# Holding On to a Helix-Turn-Helix Protein: A Nanobody, Mutation by Mutation

Let's start with a glutamate. On the patch of target we cared about, it was the only acidic residue, with lysines and an arginine close by and a greasy stretch of leucines alongside. Any binder landing here had to deal with both the charge and the grease.

The target was an HTH hxlR-type domain-containing protein from Alphaproteobacteria, and the binder was a nanobody. Both are numbered sequentially along the chains shown.

Target sequence: MKKNENNIKFHHSGETCPAFLALGLIANKWSVKILYALSHAGEKPLRFGEIQKLLGNITQRELSKHLREFERSGLVTRKAYPEVPPRVEYKLTRLGYSLKEPVDALSNWSQTYGAEVLKNRGLYEEKKS

Starting binder: QVQLQESGGGLVQAGGSLRLSCTASGRTFSLYNMGWFRQAPGKDREFVAAINSNGRTIDNAGSVKGRFTISRDNAKNTVYLQMNSLKPEDTAVYYCAAALFGALTLESGYSYWGQGTQVTVSS

In silico complex, binder last:
């Protein structure tokens, strides 16, 4: 009986391996998109609703989860304004901004090679028949 | 929700030109990668051209190479497709699309789509 050895890798904030910590920060389609959006906003903070619209079908609960983790990791700052309704804005810290280059590299790679990956997957599935 | 509205389609004779426009809602337009796709009757939707948030462009070299130019004006929240030397085979509904991240040429990478504008090229 073969067990699946590819378990979820991160457990909590206690992770000390630098490479796996970095992977955890970008290894989710939502995490990488949030970092991309914030790093390309320049000096402009983004509102929660703007980030949600940018990402498309992300739920409010899921977006909040990722933003709390980024705040806990020191990657974003959160600023709430006591308006009615409340306005909440997010901006990258200097540490958060240091992730722009690797996120951009991943985006550029997918723009260049993504179609070839999908083509190869289709060819693989045809050969299995 | 990002809303995209195409305009500039119509009937044109072969060899002619058209410029399509796509206007986006909201103040975050400059963050999107923008693309143009087209669908002729009875065919799959086909990539035409894309421009990323940094202004880098790519087109479908096999079908439109050198004839179509994509550009953007972030101040007007608008992306353009300049179509020159039009052929009857360019007849299709043209769709504007937006994506935050990912591949520019892949339809599945785009999260928001316009309703389309008809381009008809007569012989």
């Amino acid at each position: 009986m073969k067990k699946n050895e590819n378990n979820i890798k991160f457990h909590h904030s206690g992770e000390t391996c630098p490479a796996f910590l970095a992977l955890g920060l970008i290894a989710n389609k939502w995490s990488v998109k949030i970092l991309y959006a914030l790093s390309h906003a320049g000096e402009k903070p983004l509102r929660f609703g703007e980030i949600q619209k940018l990402l498309g079908n992300i739920t409010q609960r899921e977006l909040s989860k990722h933003l709390r983790e980024f705040e806990r990791s020191g990657l974003v700052t959160r600023k709430a304004y006591p308006e009615v309704p409340p306005r909440v804005e997010y901006k990258l810290t200097r540490l958060g901004y240091s992730l722009k280059e690797p996120v951009d590299a991943l985006s550029n790679w997918s723009q260049t090679y993504g179609a070839e990956v999908l083509k190869n997957r289709g060819l693989y599935e045809e050969k299995k028949s | 929700q990002v809303q995209l509205q195409e305009s500039g389609g119509g009937l044109v004779q072969a060899g002619g030109s058209l410029r399509l426009s796509c206007t986006a809602s909201g103040r975050t337009f400059s963050l999107y990668n923008m693309g143009w796709f087209r669908q002729a009757p009875g065919k799959d939707r086909e990539f035409v051209a894309a421009i990323n948030s940094n202004g880098r462009t790519i087109d479908n070299a096999g079908s439109v190479k050198g004839r179509f130019t994509i550009s953007r004006d972030n101040a007007k929240n608008t992306v353009y497709l300049q179509m020159n030397s039009l052929k009857p085979e360019d007849t299709a509904v043209y769709y504007c699309a937006a994506a935050l991240f990912g591949a520019l040429t892949l339809e599945s990478g785009y999260s928001y789509w316009g309703q389309g504008t008809q381009v008809t090229v007569s012989s």

That glutamate is the target's Glu50. In the starting model, the binder's Arg27, in CDR1, formed a salt bridge with it. Leu31 and Tyr32, also in CDR1, packed on the target's Leu54, while CDR3 laid Leu100 and Phe101 over Lys33 and Tyr36.

Nothing here was measured: the structures were computed, and so were the verdicts, which came from judging the modelled interface. Whether any of these designs really binds is unknown. Each round changed the best design so far, which I'll call the template.

## Round 1: Leu31 to Lys and Phe101 to Ile

With Leu31 to Lys and Phe101 to Ile in this binder, predicted binding to the target went down sharply. The template stayed as it was. Leu31 had packed on the target's His40 and Leu54, and Phe101 on Val32, Lys33, Tyr36, Leu106 and Ser107. The variant's own pose was too uncertain to read new contacts from. A plausible reason is that lysine's charge sat poorly against greasy Leu54, but the two mutations were not separated.

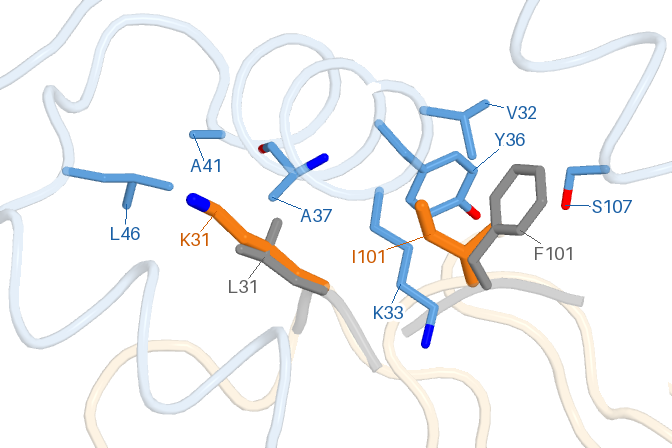
Leu31 to Lys and Phe101 to Ile, laid onto the earlier design's pose, with the old side chains gray, the new ones orange and target residues including Val32, Tyr36 and Ala41 blue. Dashes in these pictures mark polar contacts in a single prediction; the text follows the consensus of the predictions, so the two can differ.

## Round 2: Tyr32 to Phe, Asn54 to Glu and Phe101 to Leu

Judged against the template, the variant's predicted hold on the target was looser, so none of the three was kept. Tyr32 had packed on the target's Leu54, Asn54 in CDR2 had only grazed His40, and Phe101 had covered the Lys33 and Tyr36 surface. Leucine is smaller than phenylalanine and lacks its ring, which may have cost some packing in this combination. With no reliable variant pose, that stayed a guess.

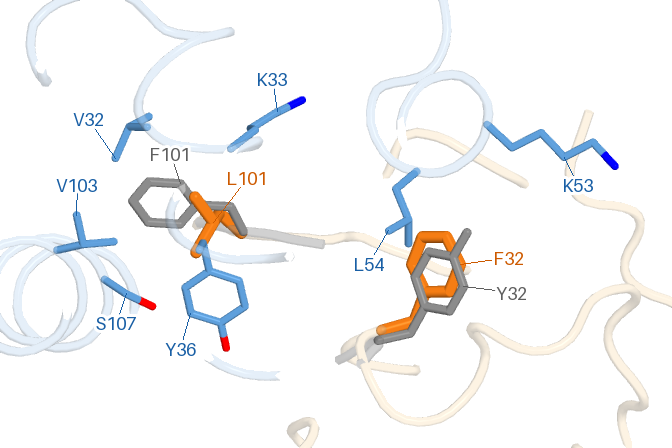
Tyr32 to Phe and Phe101 to Leu, near the target's Tyr36, Leu54 and Ser107.

## Round 3: Arg27 to Gln, Gly102 to Gln and Leu104 to His

Our model estimated that this trio strongly diminished binding, and the template carried on unchanged. Arg27 had the salt bridge with the target's Glu50, and its backbone hydrogen-bonded to Lys44. In CDR3, Gly102 lightly touched Ser107, Ser110 and Gln111, and Leu104 packed on Gln111. Glutamine has no charge to offer Glu50, a likely part of the loss, though the other two mutations may have contributed.

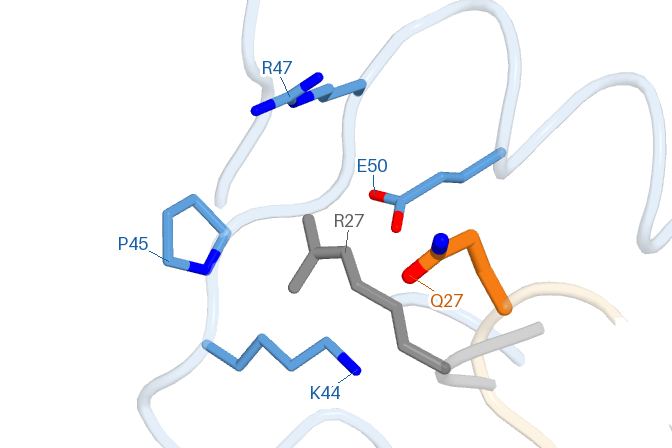
Arg27 to Gln, laid onto the earlier design's pose, beside the target's Lys44, Arg47 and Glu50.

## Round 4: Tyr32 to Phe, Leu100 to Val and Gly102 to Asn

Relative to the template, this set was predicted to be strongly detrimental to binding the target, and it was dropped. Leu100 had been a busy residue, packing on the target's Lys33, Tyr36, Ala37, Leu54 and Leu55. Valine is shorter, so it may have filled that surface less well. Tyr32 and Gly102 changed too, and the model gave no dependable picture of the new contacts.

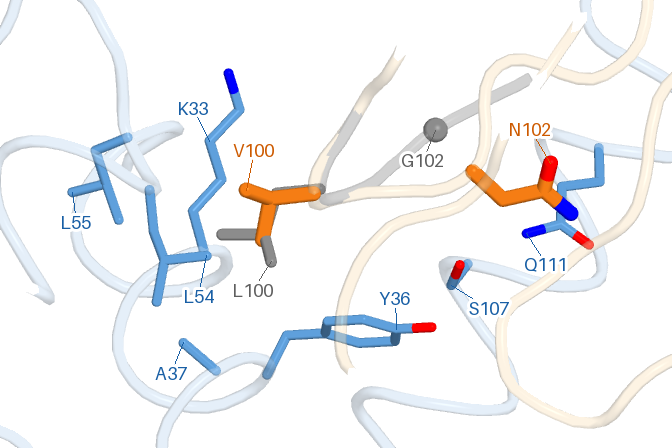
Leu100 to Val and Gly102 to Asn, laid onto the earlier design's pose, near the target's Tyr36, Leu54 and Gln111.

## Round 5: Leu31 to Thr and Ala103 to Gly

With Leu31 to Thr and Ala103 to Gly in place, predicted binding dropped heavily, and the template stood. Leu31 had packed on the target's His40 and Leu54, whereas Ala103 in CDR3 had made only light contact with Ser110 and Gln111. Threonine is smaller and more polar than leucine, so weaker packing on Leu54 is a reasonable inference. The pair was never split, however.

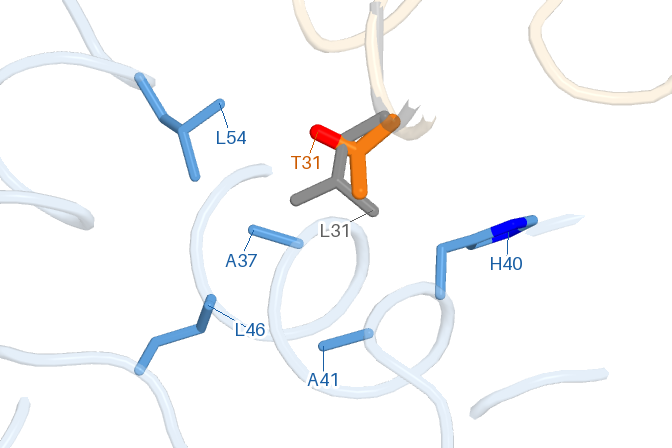
Leu31 to Thr, laid onto the earlier design's pose, near the target's His40, Leu46 and Leu54.

## Round 6: Ser53 to Gly and Leu104 to Ile

Judged against the template, this double variant had a looser predicted grip, and neither mutation was carried forward. Ser53, in CDR2, had hydrogen-bonded to the target's Tyr36, while Leu104 had packed on Gln111. Glycine has no side chain with which to make that hydrogen bond, so its loss probably mattered. What isoleucine did at 104 could not be told.

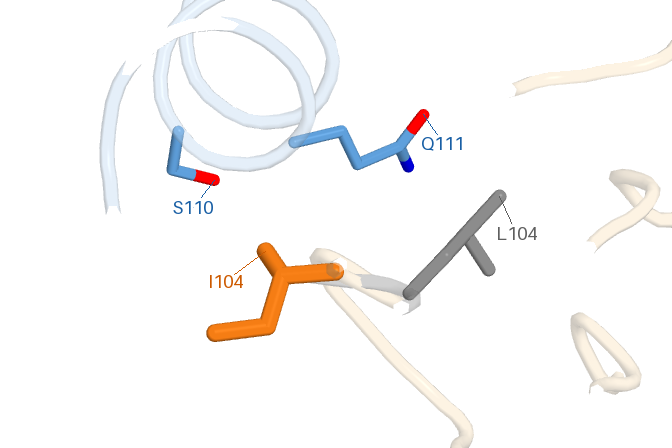
Leu104 to Ile, beside the target's Ser110 and Gln111.

## Round 7: Thr28 to Glu and Ala103 to Gln

Our model estimated that these two mutations greatly diminished binding, so the template held its place. Thr28, in CDR1, had packed on the target's Glu50 and Leu54. A glutamate there would bring a second negative charge towards Glu50, and repulsion is the likely trouble. Ala103 to Gln came along as well, and its share is unknown.

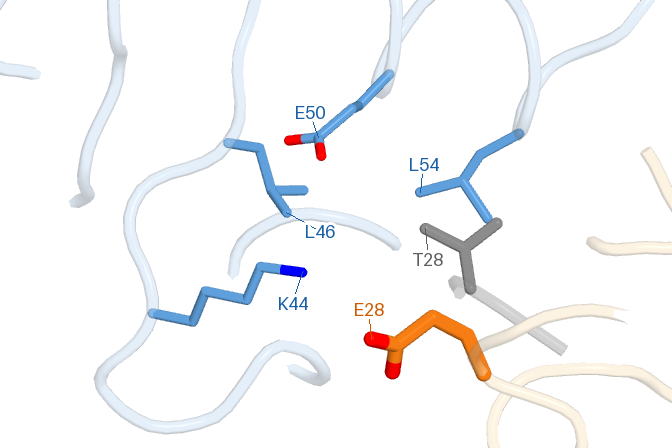
Thr28 to Glu, near the target's Lys44, Glu50 and Leu54.

## Round 8: Arg27 to Lys, Phe101 to Asn and Leu106 to Tyr

This trio was predicted to be severely detrimental to binding, relative to the template, and was set aside. Lysine kept the positive charge facing the target's Glu50, so charge alone offers no explanation. Phe101 had packed on Val32 and Tyr36, among others, and the binder's Leu106 on Ala115 and Leu118. Polar asparagine was probably a poor substitute for phenylalanine on that surface.

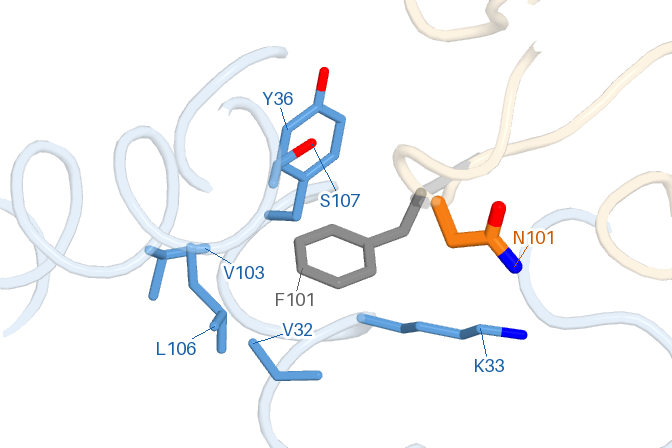
Phe101 to Asn, laid onto the earlier design's pose, near the target's Val32, Tyr36 and Leu106.

## Round 9: Arg27 to Gln, Leu100 to Arg and Gly102 to Tyr

Put these three mutations into the binder, and predicted binding fell a long way; the template did not change. Glutamine again removed the charge that had paired with the target's Glu50. Meanwhile Leu100, which had packed against Lys33, Leu54 and Leu55, became a second arginine. Placing a positive charge near Lys33 was probably unfavorable, though no one mutation can be singled out.

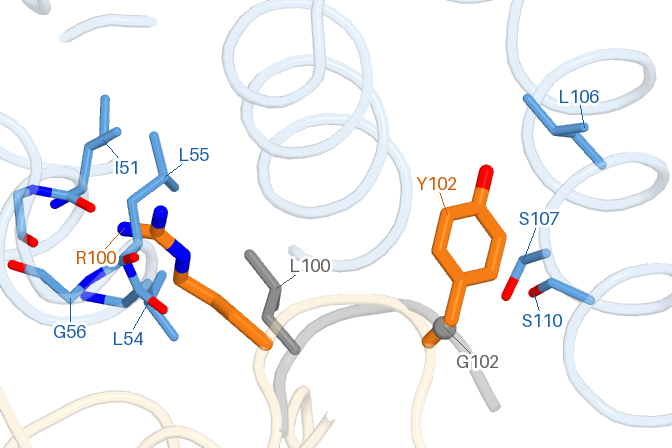
Leu100 to Arg and Gly102 to Tyr, laid onto the earlier design's pose, near the target's Leu54, Leu55 and Ser107.

## Round 10: Asn33 to Trp, Phe101 to Ser and Tyr112 to Ser

Judged against the template, this variant's predicted hold was far looser, and all three mutations were left behind. Asn33 in CDR1 had brushed the target's Tyr36 and Gln111. Phe101 had packed broadly, and Tyr112 in CDR3 had hydrogen-bonded to the backbone of Lys53 and packed on Gly56. Two large aromatics became small serines, so lost packing is the natural suspicion.

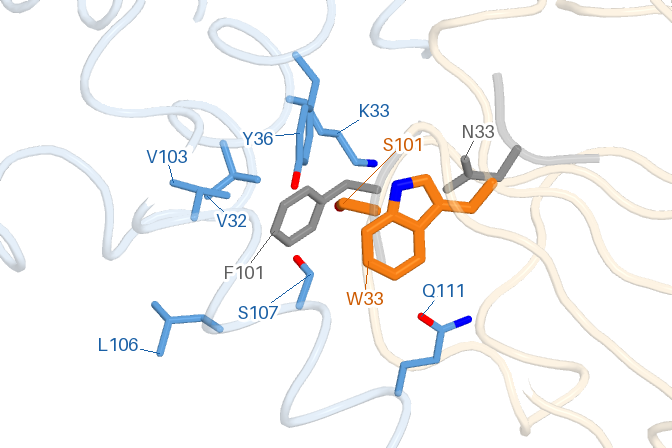
Asn33 to Trp and Phe101 to Ser, near the target's Val32, Tyr36 and Gln111.

## Round 11: Leu31 to Phe, Asn52 to Ser and Gly102 to Ile

Our model estimated that this combination cut binding substantially, so the template survived intact. Leu31 had packed on the target's His40 and Leu54; Asn52 in CDR2 had just reached Gln111. Phenylalanine is greasy too, but bulkier, and may not have fitted where leucine did. The uncertain pose left that untested.

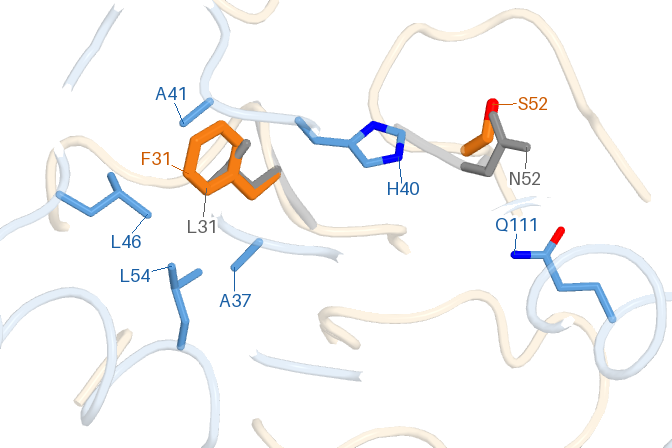
Leu31 to Phe and Asn52 to Ser, laid onto the earlier design's pose, near the target's His40, Leu54 and Gln111.

## Round 12: Tyr32 to Phe, Asn52 to Gln and Phe101 to Leu

Relative to the template, this trio was predicted to be beneficial for binding the target, and all three mutations were carried forward. Phe32 still packed on the target's Leu54, and Leu101 kept Lys33 and Tyr36 while giving up Val32, Leu106 and Ser107. Gln52 gained a hydrogen bond to Gln111, perhaps because its side chain is longer than asparagine's. Leu31 also picked up Leu46, though Ser53 lost its hydrogen bond to Tyr36 and Leu104 its packing on Gln111. Round 2 had shared two of these mutations and fared worse, so the company they kept evidently mattered.

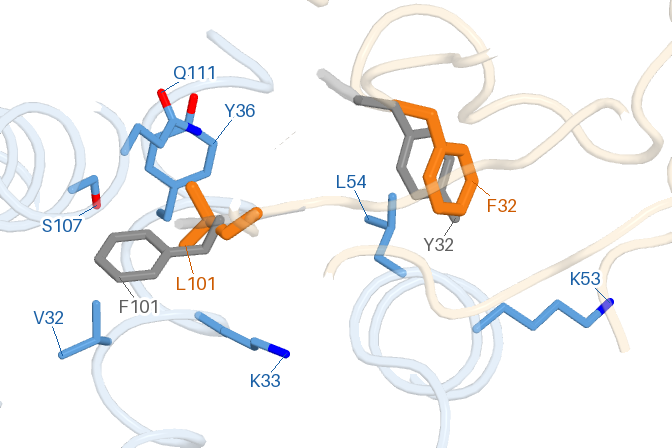
Tyr32 to Phe and Phe101 to Leu, near the target's Lys33, Tyr36 and Leu54.

## Round 13: Arg27 to Glu and Phe32 to Tyr

With Arg27 to Glu and Phe32 to Tyr added, predicted binding sank dramatically, and the new template remained. Arg27 had kept its salt bridge with the target's Glu50, and its side chain also hydrogen-bonded to the backbone of Pro45. Glutamate turned that attraction into a meeting of like charges, a likely cause. Phe32 to Tyr merely restored the starting residue, but its effect was not isolated.

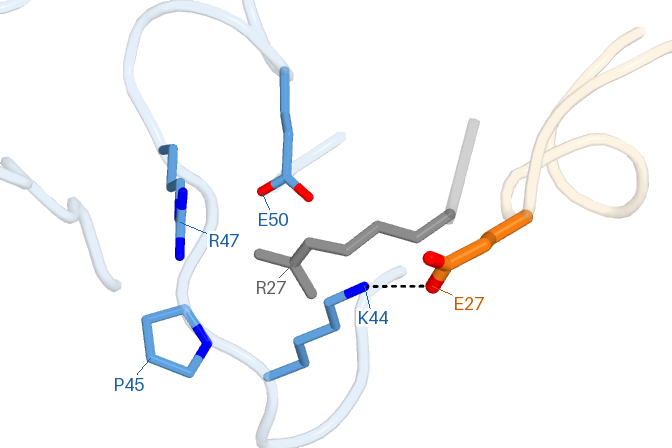
Arg27 to Glu, near the target's Lys44, Pro45 and Glu50.

## Round 14: Thr28 to Ile and Ala103 to Ile

Judged against the template, this variant's predicted hold was much firmer, and both mutations joined it. Ile28 kept the target's Glu50 and Leu54 and added Lys53. Ile103 packed on Gly114, where Ala103 had made no lasting contact. Elsewhere, Ile58 in CDR2 and Leu104 now packed on Gln111, and Leu104's backbone hydrogen-bonded to it. The larger, greasy isoleucines probably gave more packing, although the pair shares the credit.

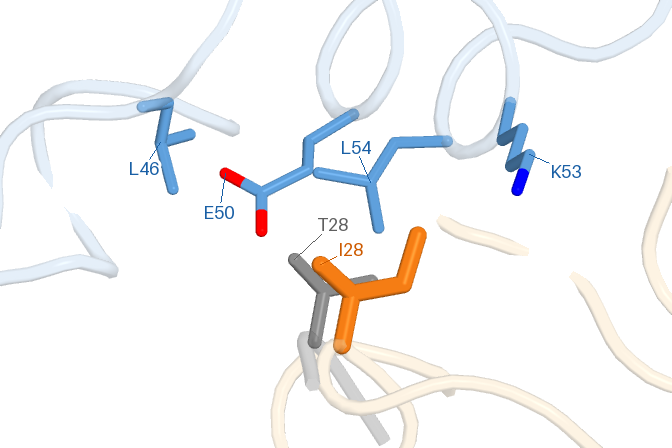
Thr28 to Ile, near the target's Glu50, Lys53 and Leu54.

## Round 15: Ser53 to His, Asn54 to Glu and Ser111 to Asp

Our model estimated that these three mutations boosted binding, and all of them entered the template. His53 hydrogen-bonded to and packed on the target's Tyr36 and His40, where Ser53 had lately held nothing steady. Glu54 only skimmed His40, and Asp111 in CDR3 packed on Gly56. Histidine's larger, polar ring likely helped at 53, but the trio was judged together.

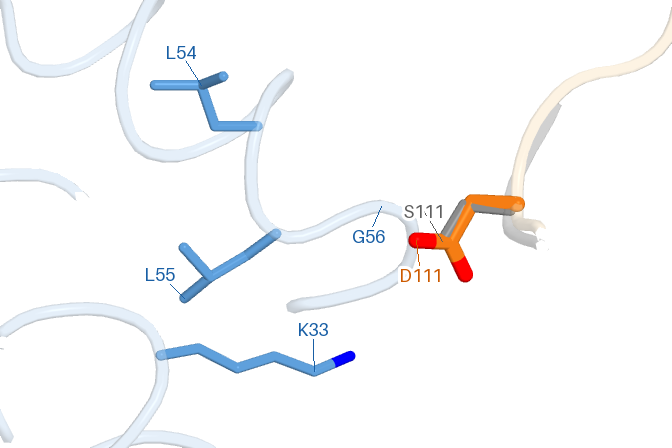
Ser111 to Asp, near the target's Lys33, Leu55 and Gly56.

## Round 16: Leu31 to Ile and Phe32 to Tyr

Relative to the template, this pair was predicted to be strongly detrimental to binding, and it went no further. Ile31 gained the target's Ala37 but lost Ala41 and Leu46. Tyr32 even gained a hydrogen bond to the backbone of Leu54. Against that, Ile28 came away from Glu50 and Lys53, which may have hurt. The contacts don't fully account for so large a drop.

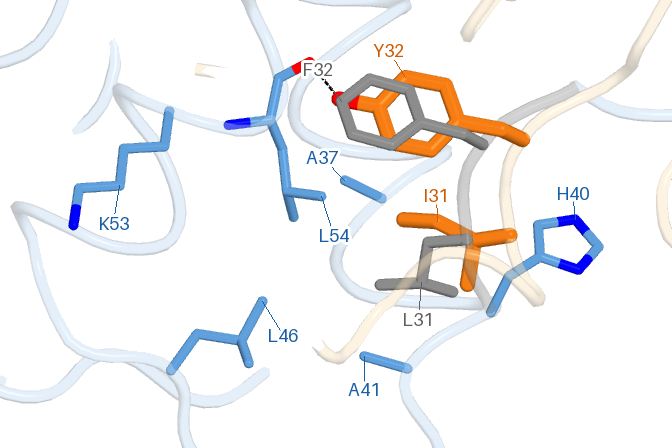
Leu31 to Ile and Phe32 to Tyr, near the target's Ala37, Leu46 and Leu54.

## Round 17: Leu31 to Ile and Ile58 to Ala

Make these two changes, and predicted binding went down, so the template was kept. Ile31 held the target's Ala41, Leu46 and Leu54 but let go of His40. Ala58 no longer reached Gln111, plausibly because its side chain is so small, and His53 lost its hydrogen bond to Tyr36. Which loss weighed most is unclear.

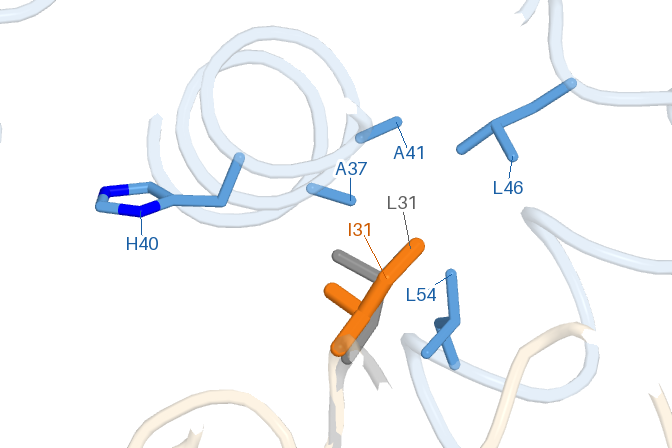
Leu31 to Ile, near the target's His40, Leu46 and Leu54.

## Where we ended up

The best design was the template set in Round 15. It carried Thr28 to Ile, Tyr32 to Phe, Asn52 to Gln, Ser53 to His, Asn54 to Glu, Phe101 to Leu, Ala103 to Ile and Ser111 to Asp, and was predicted to bind far better than the start.

Final binder: QVQLQESGGGLVQAGGSLRLSCTASGRIFSLFNMGWFRQAPGKDREFVAAIQHEGRTIDNAGSVKGRFTISRDNAKNTVYLQMNSLKPEDTAVYYCAAALLGILTLESGYDYWGQGTQVTVSS

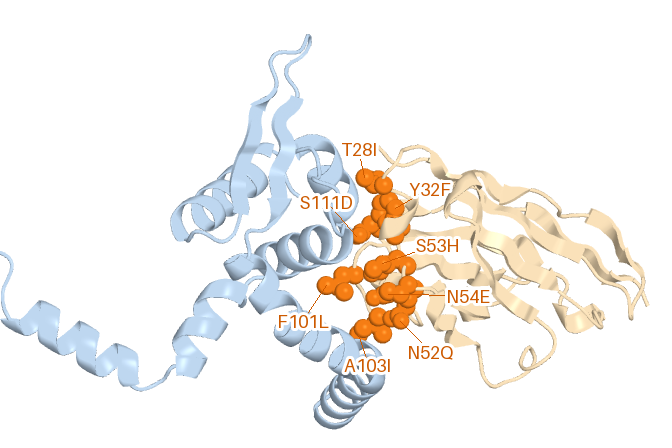
The whole final complex, with the target pale blue, the binder pale orange and the side chains that differ from the start shown as orange spheres.

## What this target wants from a binder

The predictions favored arginine at 27, facing the target's Glu50. Glutamine, lysine and glutamate all appeared in losing combinations, so positive charge alone may not be enough. Beside it, isoleucine at 28 looked promising and glutamate risky.

They also favored leucine at 31, over His40 and Leu54: lysine, threonine, phenylalanine and isoleucine each lost, always in company. Phenylalanine at 32 suited Leu54 in the final design, though it had also appeared in losing sets. At 53, histidine could engage both Tyr36 and His40.

In CDR3, leucine at 100 was the safer choice over valine or arginine. Position 101 wanted a greasy residue, with leucine working in the right company and polar replacements faring badly. Isoleucine at 58 and 103 and leucine at 104 supported the Gln111 and Gly114 end, while Tyr112 held Lys53 and Gly56. Gly102 was best left alone, since every set that replaced it lost, though none tested it by itself.

In short, the predictions favored a positive charge for Glu50, well-fitted greasy side chains around Leu54 and Tyr36, and caution about putting charged or undersized residues where that packing is needed.